# Designing a minibinder for a helix-turn-helix regulator

The target is a helix-turn-helix transcriptional regulator from Bacilli.

Target sequence: MNKIAGYRKMLGKSQKQIATNFNISEQAYRNKEKGRTEFKKGEMQIFKNLLVNQGFTNITIDDIFFDHQPTQTDSLEKEVN

Starting minibinder: PSPVENMIAQLERHAAESPVLRPEIERQIEVLREAARDGFSELTLEQGAQMVLRRVEAEARVERERAERAAQ

Folding the sequences together gives this model.
Amino acid sequence: MNKIAGYRKMLGKSQKQIATNFNISEQAYRNKEKGRTEFKKGEMQIFKNLLVNQGFTNITIDDIFFDHQPTQTDSLEKEVN
Amino acid sequence: PSPVENMIAQLERHAAESPVLRPEIERQIEVLREAARDGFSELTLEQGAQMVLRRVEAEARVERERAERAAQ
């Protein structure tokens, strides 16, 4: 499950409900959530606001949309050389 | 057990106690477990689990009150 879908599901929201907040079709939202198209800057801000409003404190757009965590530990220690 | 695991255990008890709510609660538990596998931070998972638990507890309270009124 990608992180965008995970956040949405923890909010208890359908793809249609989020699409309404973005003022786009449900299919257009689904394509963005699957990574087929990119989220617009305004859409990222709307999504972050939904999360903060529901109790995700200290969350940023980077945490939501640009947090590239590999399948293994990706810390400063990974660059030993 | 971690705070997230404790909240999942509470959700499991609610599911066991309410056949009406069980399918939805089980879906919510799976959402939390998938998020844990997908590398969400512990803080984020705790916040998500708290929101899910609050929703489930509210629904369970409503169901209990309706059952009590129906038995009156």
């Amino acid at each position: 499950m990608n992180k965008i879908a995970g956040y949405r599901k923890m909010l208890g929201k359908s793809q249609k409900q989020i699409a309404t907040n973005f003022n786009i079709s449900e299919q257009a939202y689904r394509n963005k959530e699957k990574g087929r198209t990119e989220f617009k800057k305004g859409e990222m801000q709307i999504f972050k606001n939904l999360l903060v409003n529901q109790g995700f404190t200290n969350i940023t757009i980077d945490d939501i949309f640009f947090d590239h965590q590999p399948t293994q530990t990706d810390s400063l220690e990974k660059e030993v050389n | 057990p971690s705070p997230v695991e404790n909240m999942i255990a509470q959700l499991e008890r609610h599911a066991a106690e309410s056949p009406v709510l069980r399918p939805e609660i089980e879906r919510q538990i799976e959402v939390l477990r998938e998020a844990a596998r997908d590398g969400f931070s512990e803080l984020t998972l705790e916040q998500g689990a708290q929101m899910v638990l609050r929703r489930v507890e509210a629904e369970a309270r409503v169901e209990r009150e309706r059952a009590e009124r129906a038995a009156q």

All structures and binding effects here are computed predictions, not measurements.

## Helix 3 and its neighbours

Problem: The parent sequence, the best design so far, is initially the starting minibinder. Its Q28 grazes target K9, its V52 grazes target M10, and its Q47 rests on target F56 while hydrogen bonding to T57. What does Q28K/Q47I/V52W do?

Solution: The variant is a poorer predicted binder, with no reliable placement on the target. Isoleucine cannot make glutamine's side-chain hydrogen bond, but any of the replacements could be responsible.

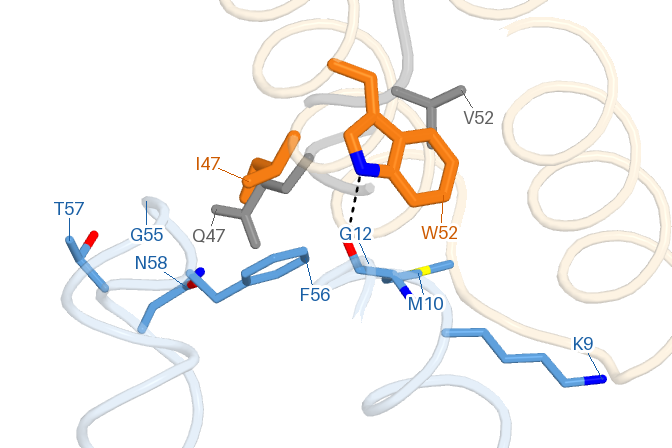
Q47I and V52W near target M10, F56 and T57, with old side chains gray, new ones orange and target residues blue. Throughout, dashed lines are the polar contacts of just the one model drawn; the text counts only contacts that most of the models share.

Problem: Binder T44, in helix 3, lies against target Y7 and F56. How does T44R compare?

Solution: It is a better predicted binder and becomes the parent sequence. R44 forms a salt bridge with target D63, contacts I59 and hydrogen bonds to the T57 backbone. Binder Q47 also gains that backbone, while binder L32 leaves target M10. Arginine's reach and positive charge probably explain the gain.

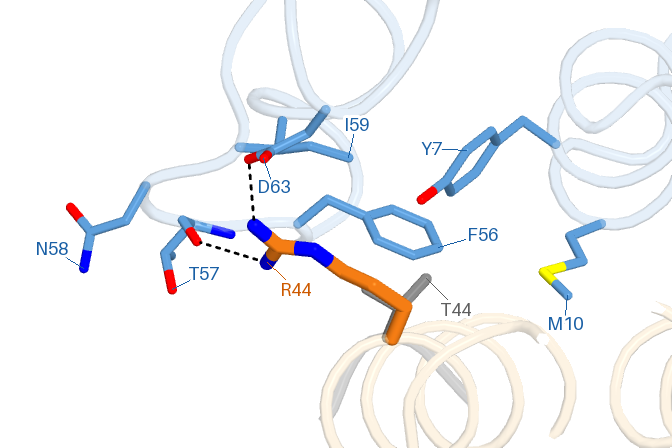
T44R with target Y7, T57, I59 and D63.

Problem: Binder Q47 sits on target F56 and hydrogen bonds to the T57 backbone. What happens with Q47R?

Solution: This is a much poorer predicted binder, without a dependable docking position. Glutamine both donates and accepts hydrogen bonds, whereas the longer, charged arginine only donates and may fit this spot badly.

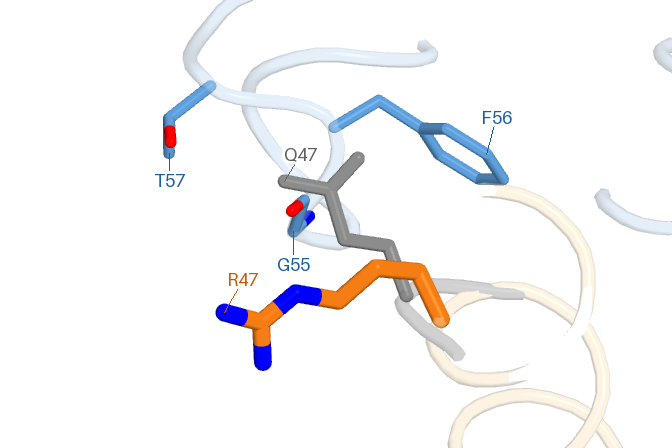
Q47R beside target G55, F56 and T57.

## The loop and its flanking helices

Problem: Binder V31 touches target K9 and M10, loop residue F40 covers target K3, G6, Y7 and M10, and R44 engages target T57, I59 and D63. How does V31W/F40N/R44V fare?

Solution: A far poorer predicted binder results, and its placement is uncertain. Added bulk, a lost aromatic ring and a lost charge are all plausible causes.

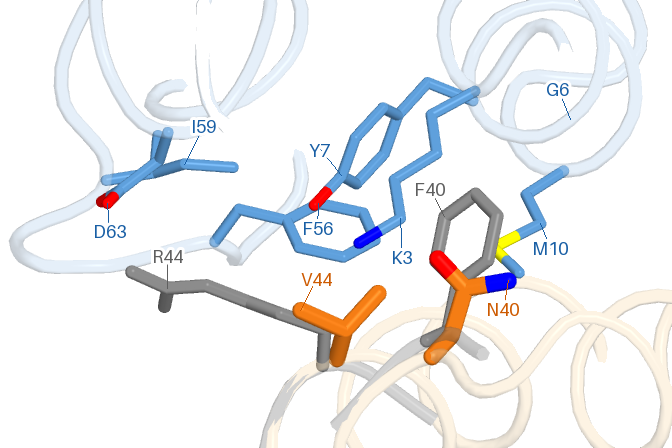
R44V and F40N, laid onto the earlier pose, near target Y7, M10 and D63.

Problem: Binder E34 brushes target K9, binder D38 touches target M1, and binder R54 hydrogen bonds to the backbone of target Q54. What follows from E34Q/D38T/R54P?

Solution: The variant is a much poorer predicted binder. Q34 touches target M1 and T38 bonds to its backbone, but P54 makes no lasting contact, and binder M51 and R55 both lose target M10. Proline lacks a backbone NH and may distort helix 3, though its effect is not isolated.

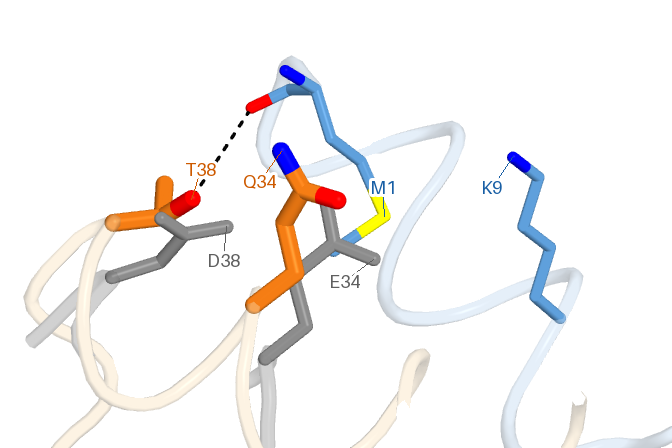
D38T and E34Q with target M1 and K9.

Problem: Binder R44 pairs with target D63 and also meets T57 and I59. What is the effect of R44Q?

Solution: It gives a poorer predicted binder. Q44 hydrogen bonds to target Y7 instead. Binder L32 regains target M10, but binder Q47 loses the T57 backbone. A neutral amide apparently cannot make up for the salt bridge.

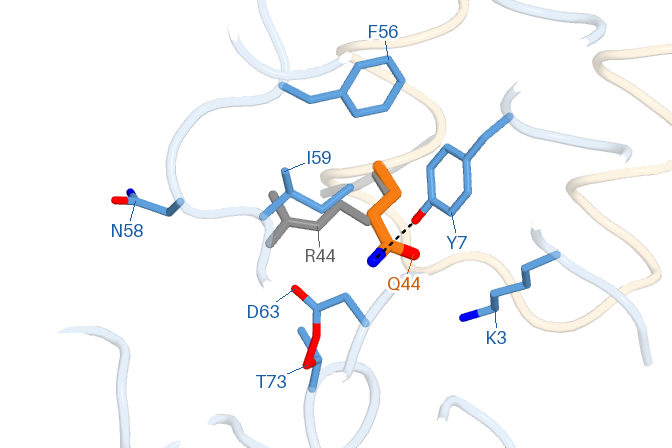
R44Q among target Y7, I59 and D63.

Problem: Binder E26 has no regular target partner, D38 touches target M1, and V52 skims target M10. Where does E26L/D38N/V52I stand?

Solution: This better predicted binder becomes the parent sequence. N38 keeps the contact with target M1 and adds a hydrogen bond to its backbone. L26 stays off the target, and I52 still only skims M10. The hydrogen bond or the removal of negative charge may help, but no single replacement can be credited.

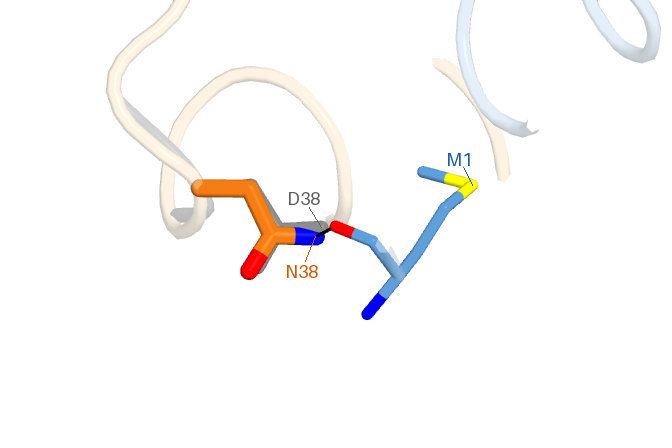
D38N next to target M1.

## Along helix 3 and back to the loop

Problem: Binder A60, late in helix 3, makes no sustained contact with the target. What does A60V do?

Solution: It is an about equally good predicted binder, so the parent sequence stays. V60 also remains clear of the target, which probably explains the indifference.

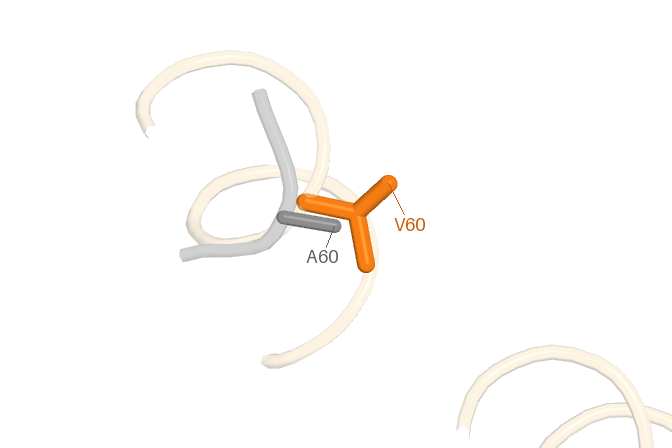
A60V, with no target residue close enough to draw.

Problem: In the binder's loop, G39 hydrogen bonds through its backbone to target K3. How does G39W compare?

Solution: The replacement yields a far poorer predicted binder. W39 leans on target K3 without that hydrogen bond, and binder R44 gains contact with target F56. Glycine permits backbone angles that other residues resist, and this loop may need them.

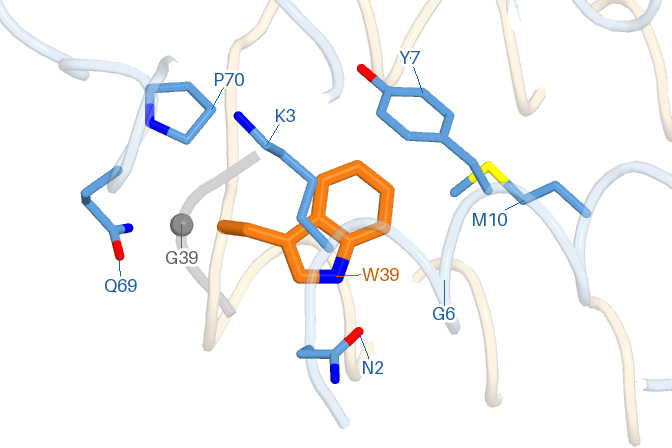
G39W near target K3, G6 and Y7, with the old binder laid onto the new pose.

Problem: Binder R44 lies against target Y7 and I59 and forms a salt bridge with D63. What happens with R44E?

Solution: The outcome is a much poorer predicted binder. E44 finds a salt bridge with target K3 and a hydrogen bond to Y7, but binder E34 loses target M1 and binder Q47 loses the T57 backbone. Arginine, glutamine and glutamate rank in order of charge, suggesting that nearby target D63 sets the preference.

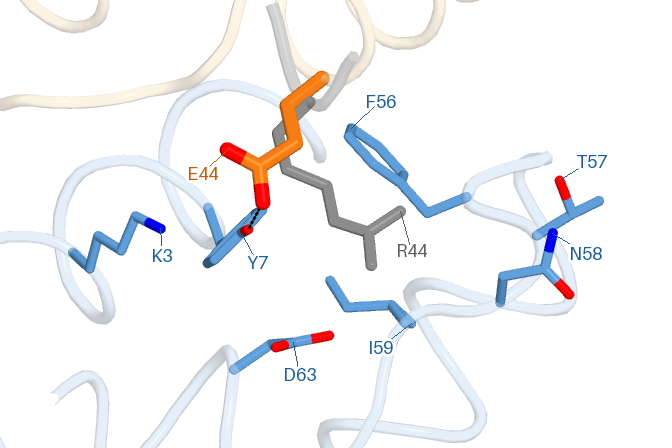
R44E with target K3, Y7 and D63.

## The face against the target's first helix

Problem: Binder E34 touches target M1, F40 spans target K3, G6, Y7 and M10, and R55 hydrogen bonds to the backbone of target M10 and L11. What comes of E34N/F40Y/R55G?

Solution: It is a far poorer predicted binder, and no convincing complex emerges. Glycine gives up arginine's hydrogen bonds and tends to weaken helices, while tyrosine's hydroxyl may crowd the interface. The trial cannot separate these effects.

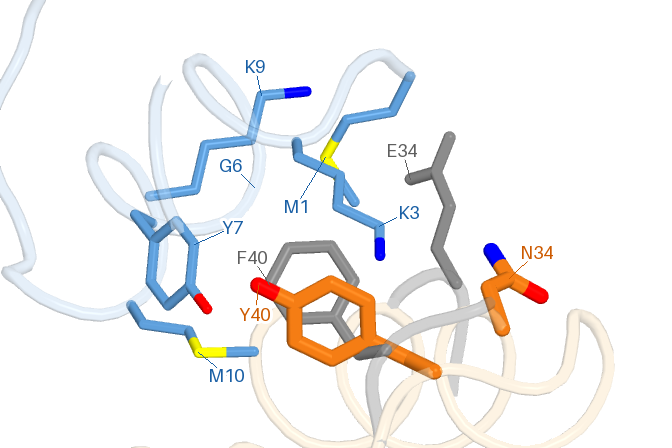
F40Y and E34N, laid onto the earlier pose, near target M1, G6, Y7 and M10.

Problem: Along binder helix 2, V31 meets target K9 and M10, while E34 and N38 touch target M1, N38 also bonding to its backbone. How does V31F/E34M/N38E fare?

Solution: This variant is a much poorer predicted binder with no trustworthy placement. Phenylalanine may be too bulky, and glutamate loses asparagine's side-chain hydrogen bond donor, but neither is tested alone.

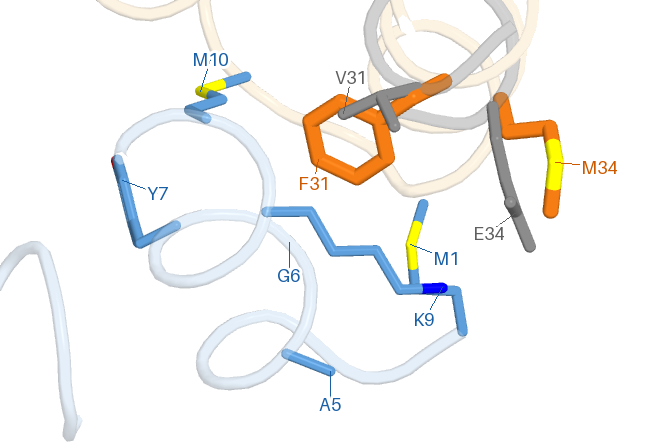
V31F and E34M near target M1, K9 and M10.

Problem: Binder V31 rests on target K9 and M10, and binder M51 on target M10, L11, Q54 and F56. What does V31L/M51I do?

Solution: It makes a better predicted binder, which is carried forward as the parent sequence. L31 keeps target K9 and M10 and also reaches M1. I51 leaves target M10 and L11 and settles against Q54, G55 and F56. The pair may fit these surfaces more snugly, though their separate contributions are unknown.

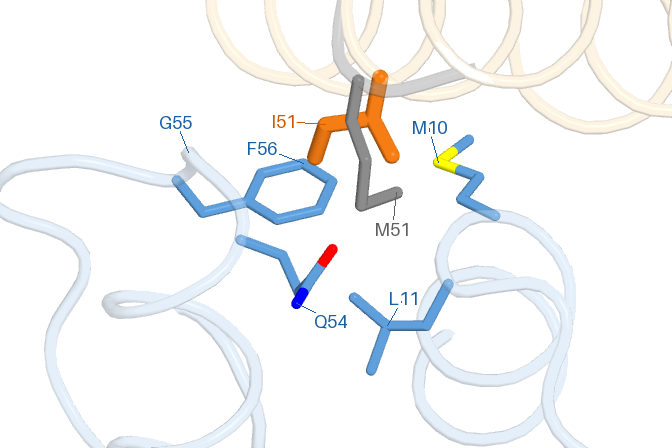
M51I among target M10, L11, Q54, G55 and F56.

## Helix 3 and the target surfaces around M10 and F56

Problem: Binder I51 contacts target Q54, G55 and F56, and binder R55 bonds to the backbone of target M10 and L11. How does I51V/R55H compare?

Solution: The variant is a poorer predicted binder and docks differently. V51 now meets target A5, G6 and K9, while H55 touches target N2 and K3 and hydrogen bonds to D67 and the M1 backbone. The shorter side chains may be unable to hold the original arrangement.

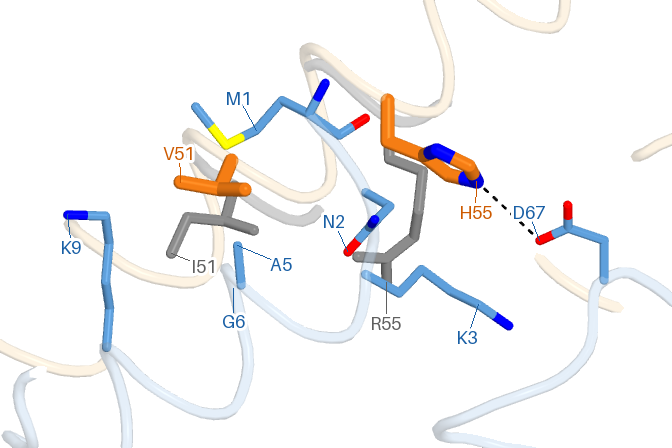
I51V and R55H near target M1, K3, K9 and D67, with the old binder laid onto the new pose.

Problem: Binder R44 engages target Y7, T57, I59 and D63, and binder I52 lies against target M10. What is the effect of R44V/I52Y?

Solution: A much poorer predicted binder results. V44 touches only target Y7 and F56, much as threonine did. Y52 hydrogen bonds to the target M10 backbone, which binder R55 loses. The missing salt bridge probably matters, and tyrosine may also displace R55.

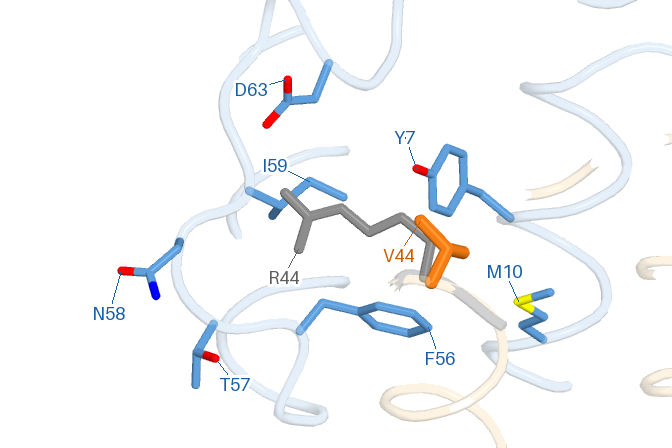
R44V with target Y7, F56 and D63.

Problem: Binder A35 lightly touches target M1 and M10, G39 makes its backbone bond to target K3, and Q47 contacts target F56 and hydrogen bonds to T57. What follows from A35I/G39P/Q47N?

Solution: This is a far poorer predicted binder, and its position on the target is unresolved. Isoleucine could crowd the interface, proline could strain the loop, or asparagine could fall short of target T57.

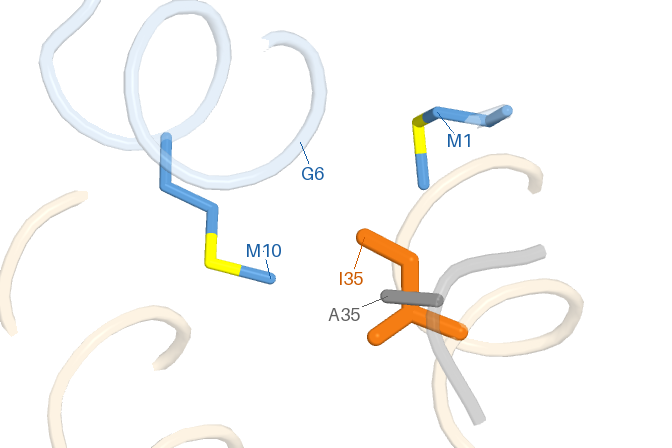
A35I, laid onto the earlier pose, near target M1, G6 and M10.

Problem: Binder L31 touches target M1, K9 and M10, and binder R55 bonds to the backbone of target M10 and L11. Where does L31V/R55Q stand?

Solution: It is a much poorer predicted binder, lacking a reliable docked structure. Earlier parent sequences docked with V31, which casts suspicion on the shorter, neutral Q55, although those designs also carried M51.

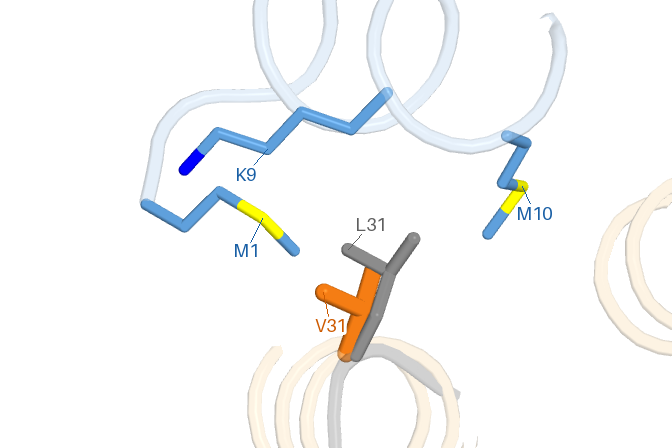
L31V, laid onto the earlier pose, with target M1, K9 and M10.

Problem: Binder G48 just brushes target M10 and F56, and binder R55 holds the backbone of target M10 and L11. What happens with G48M/R55W?

Solution: The pair gives a far poorer predicted binder that cannot be placed with confidence. Methionine may not fit the space glycine leaves, and tryptophan is unlikely to reproduce arginine's hydrogen bonds.

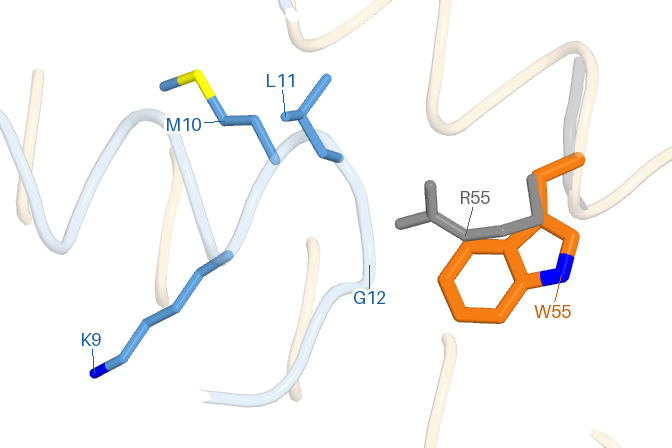
R55W, laid onto the earlier pose, near target M10, L11 and G12.

## Where helix 2 meets the loop

Problem: Binder N38 now only grazes target M1 and K3, while binder F40 covers target K3, G6, Y7 and M10. How does N38Q/F40I fare?

Solution: The variant is a much poorer predicted binder. Q38 bonds to the target M1 backbone and touches M1 and N2, and I40 keeps phenylalanine's partners. Binder R44 gains the target N58 backbone, while binder R55 loses that of L11. These contacts do not explain so large a drop, though a flat ring may fit better than a branched chain.

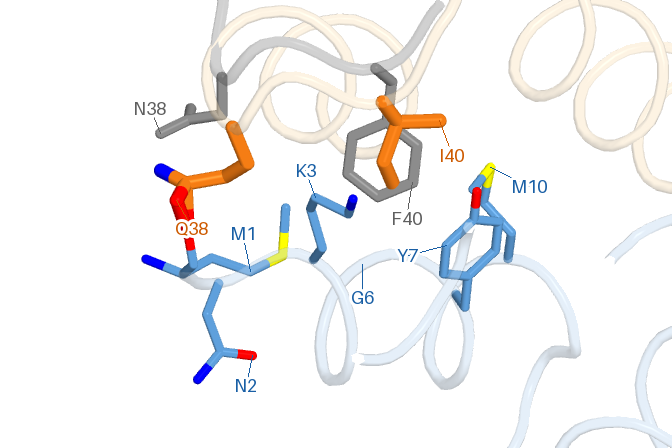
F40I and N38Q with target M1, K3, G6, Y7 and M10.

## What this target wants

The best design carries E26L/V31L/D38N/T44R/M51I/V52I. It is a far better predicted binder than the starting minibinder, with a confidently modelled interface.

Final sequence: PSPVENMIAQLERHAAESPVLRPEILRQIELLREAARNGFSELRLEQGAQIILRRVEAEARVERERAERAAQ

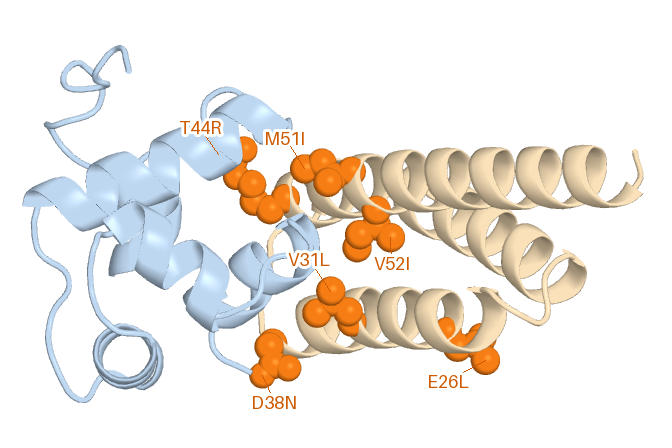
The whole final complex, with the target pale blue, the binder pale orange and side chains that differ from the start as orange spheres.

Single replacements give the clearest lessons. The predictions favor a long, positive side chain at binder position 44, where arginine reaches target D63. They also favor glutamine at binder position 47, against target F56 and T57, and glycine at 39, whose backbone meets target K3.

Combined replacements give more tentative guidance. The favored design surrounds target M10 with the binder's nonpolar L31, F40 and I52, and sets its I51 against target Q54, G55 and F56. Binder R55 supplies hydrogen bonds to the backbone of target M10 and L11, and every variant that replaces it is a poorer predicted binder.

The predictions argue against a negative or neutral residue at binder position 44, arginine at 47 and tryptophan at 39. Less certainly, they disfavor aromatic bulk at 31 or 52, loss of phenylalanine at 40, and proline in the loop or helix 3.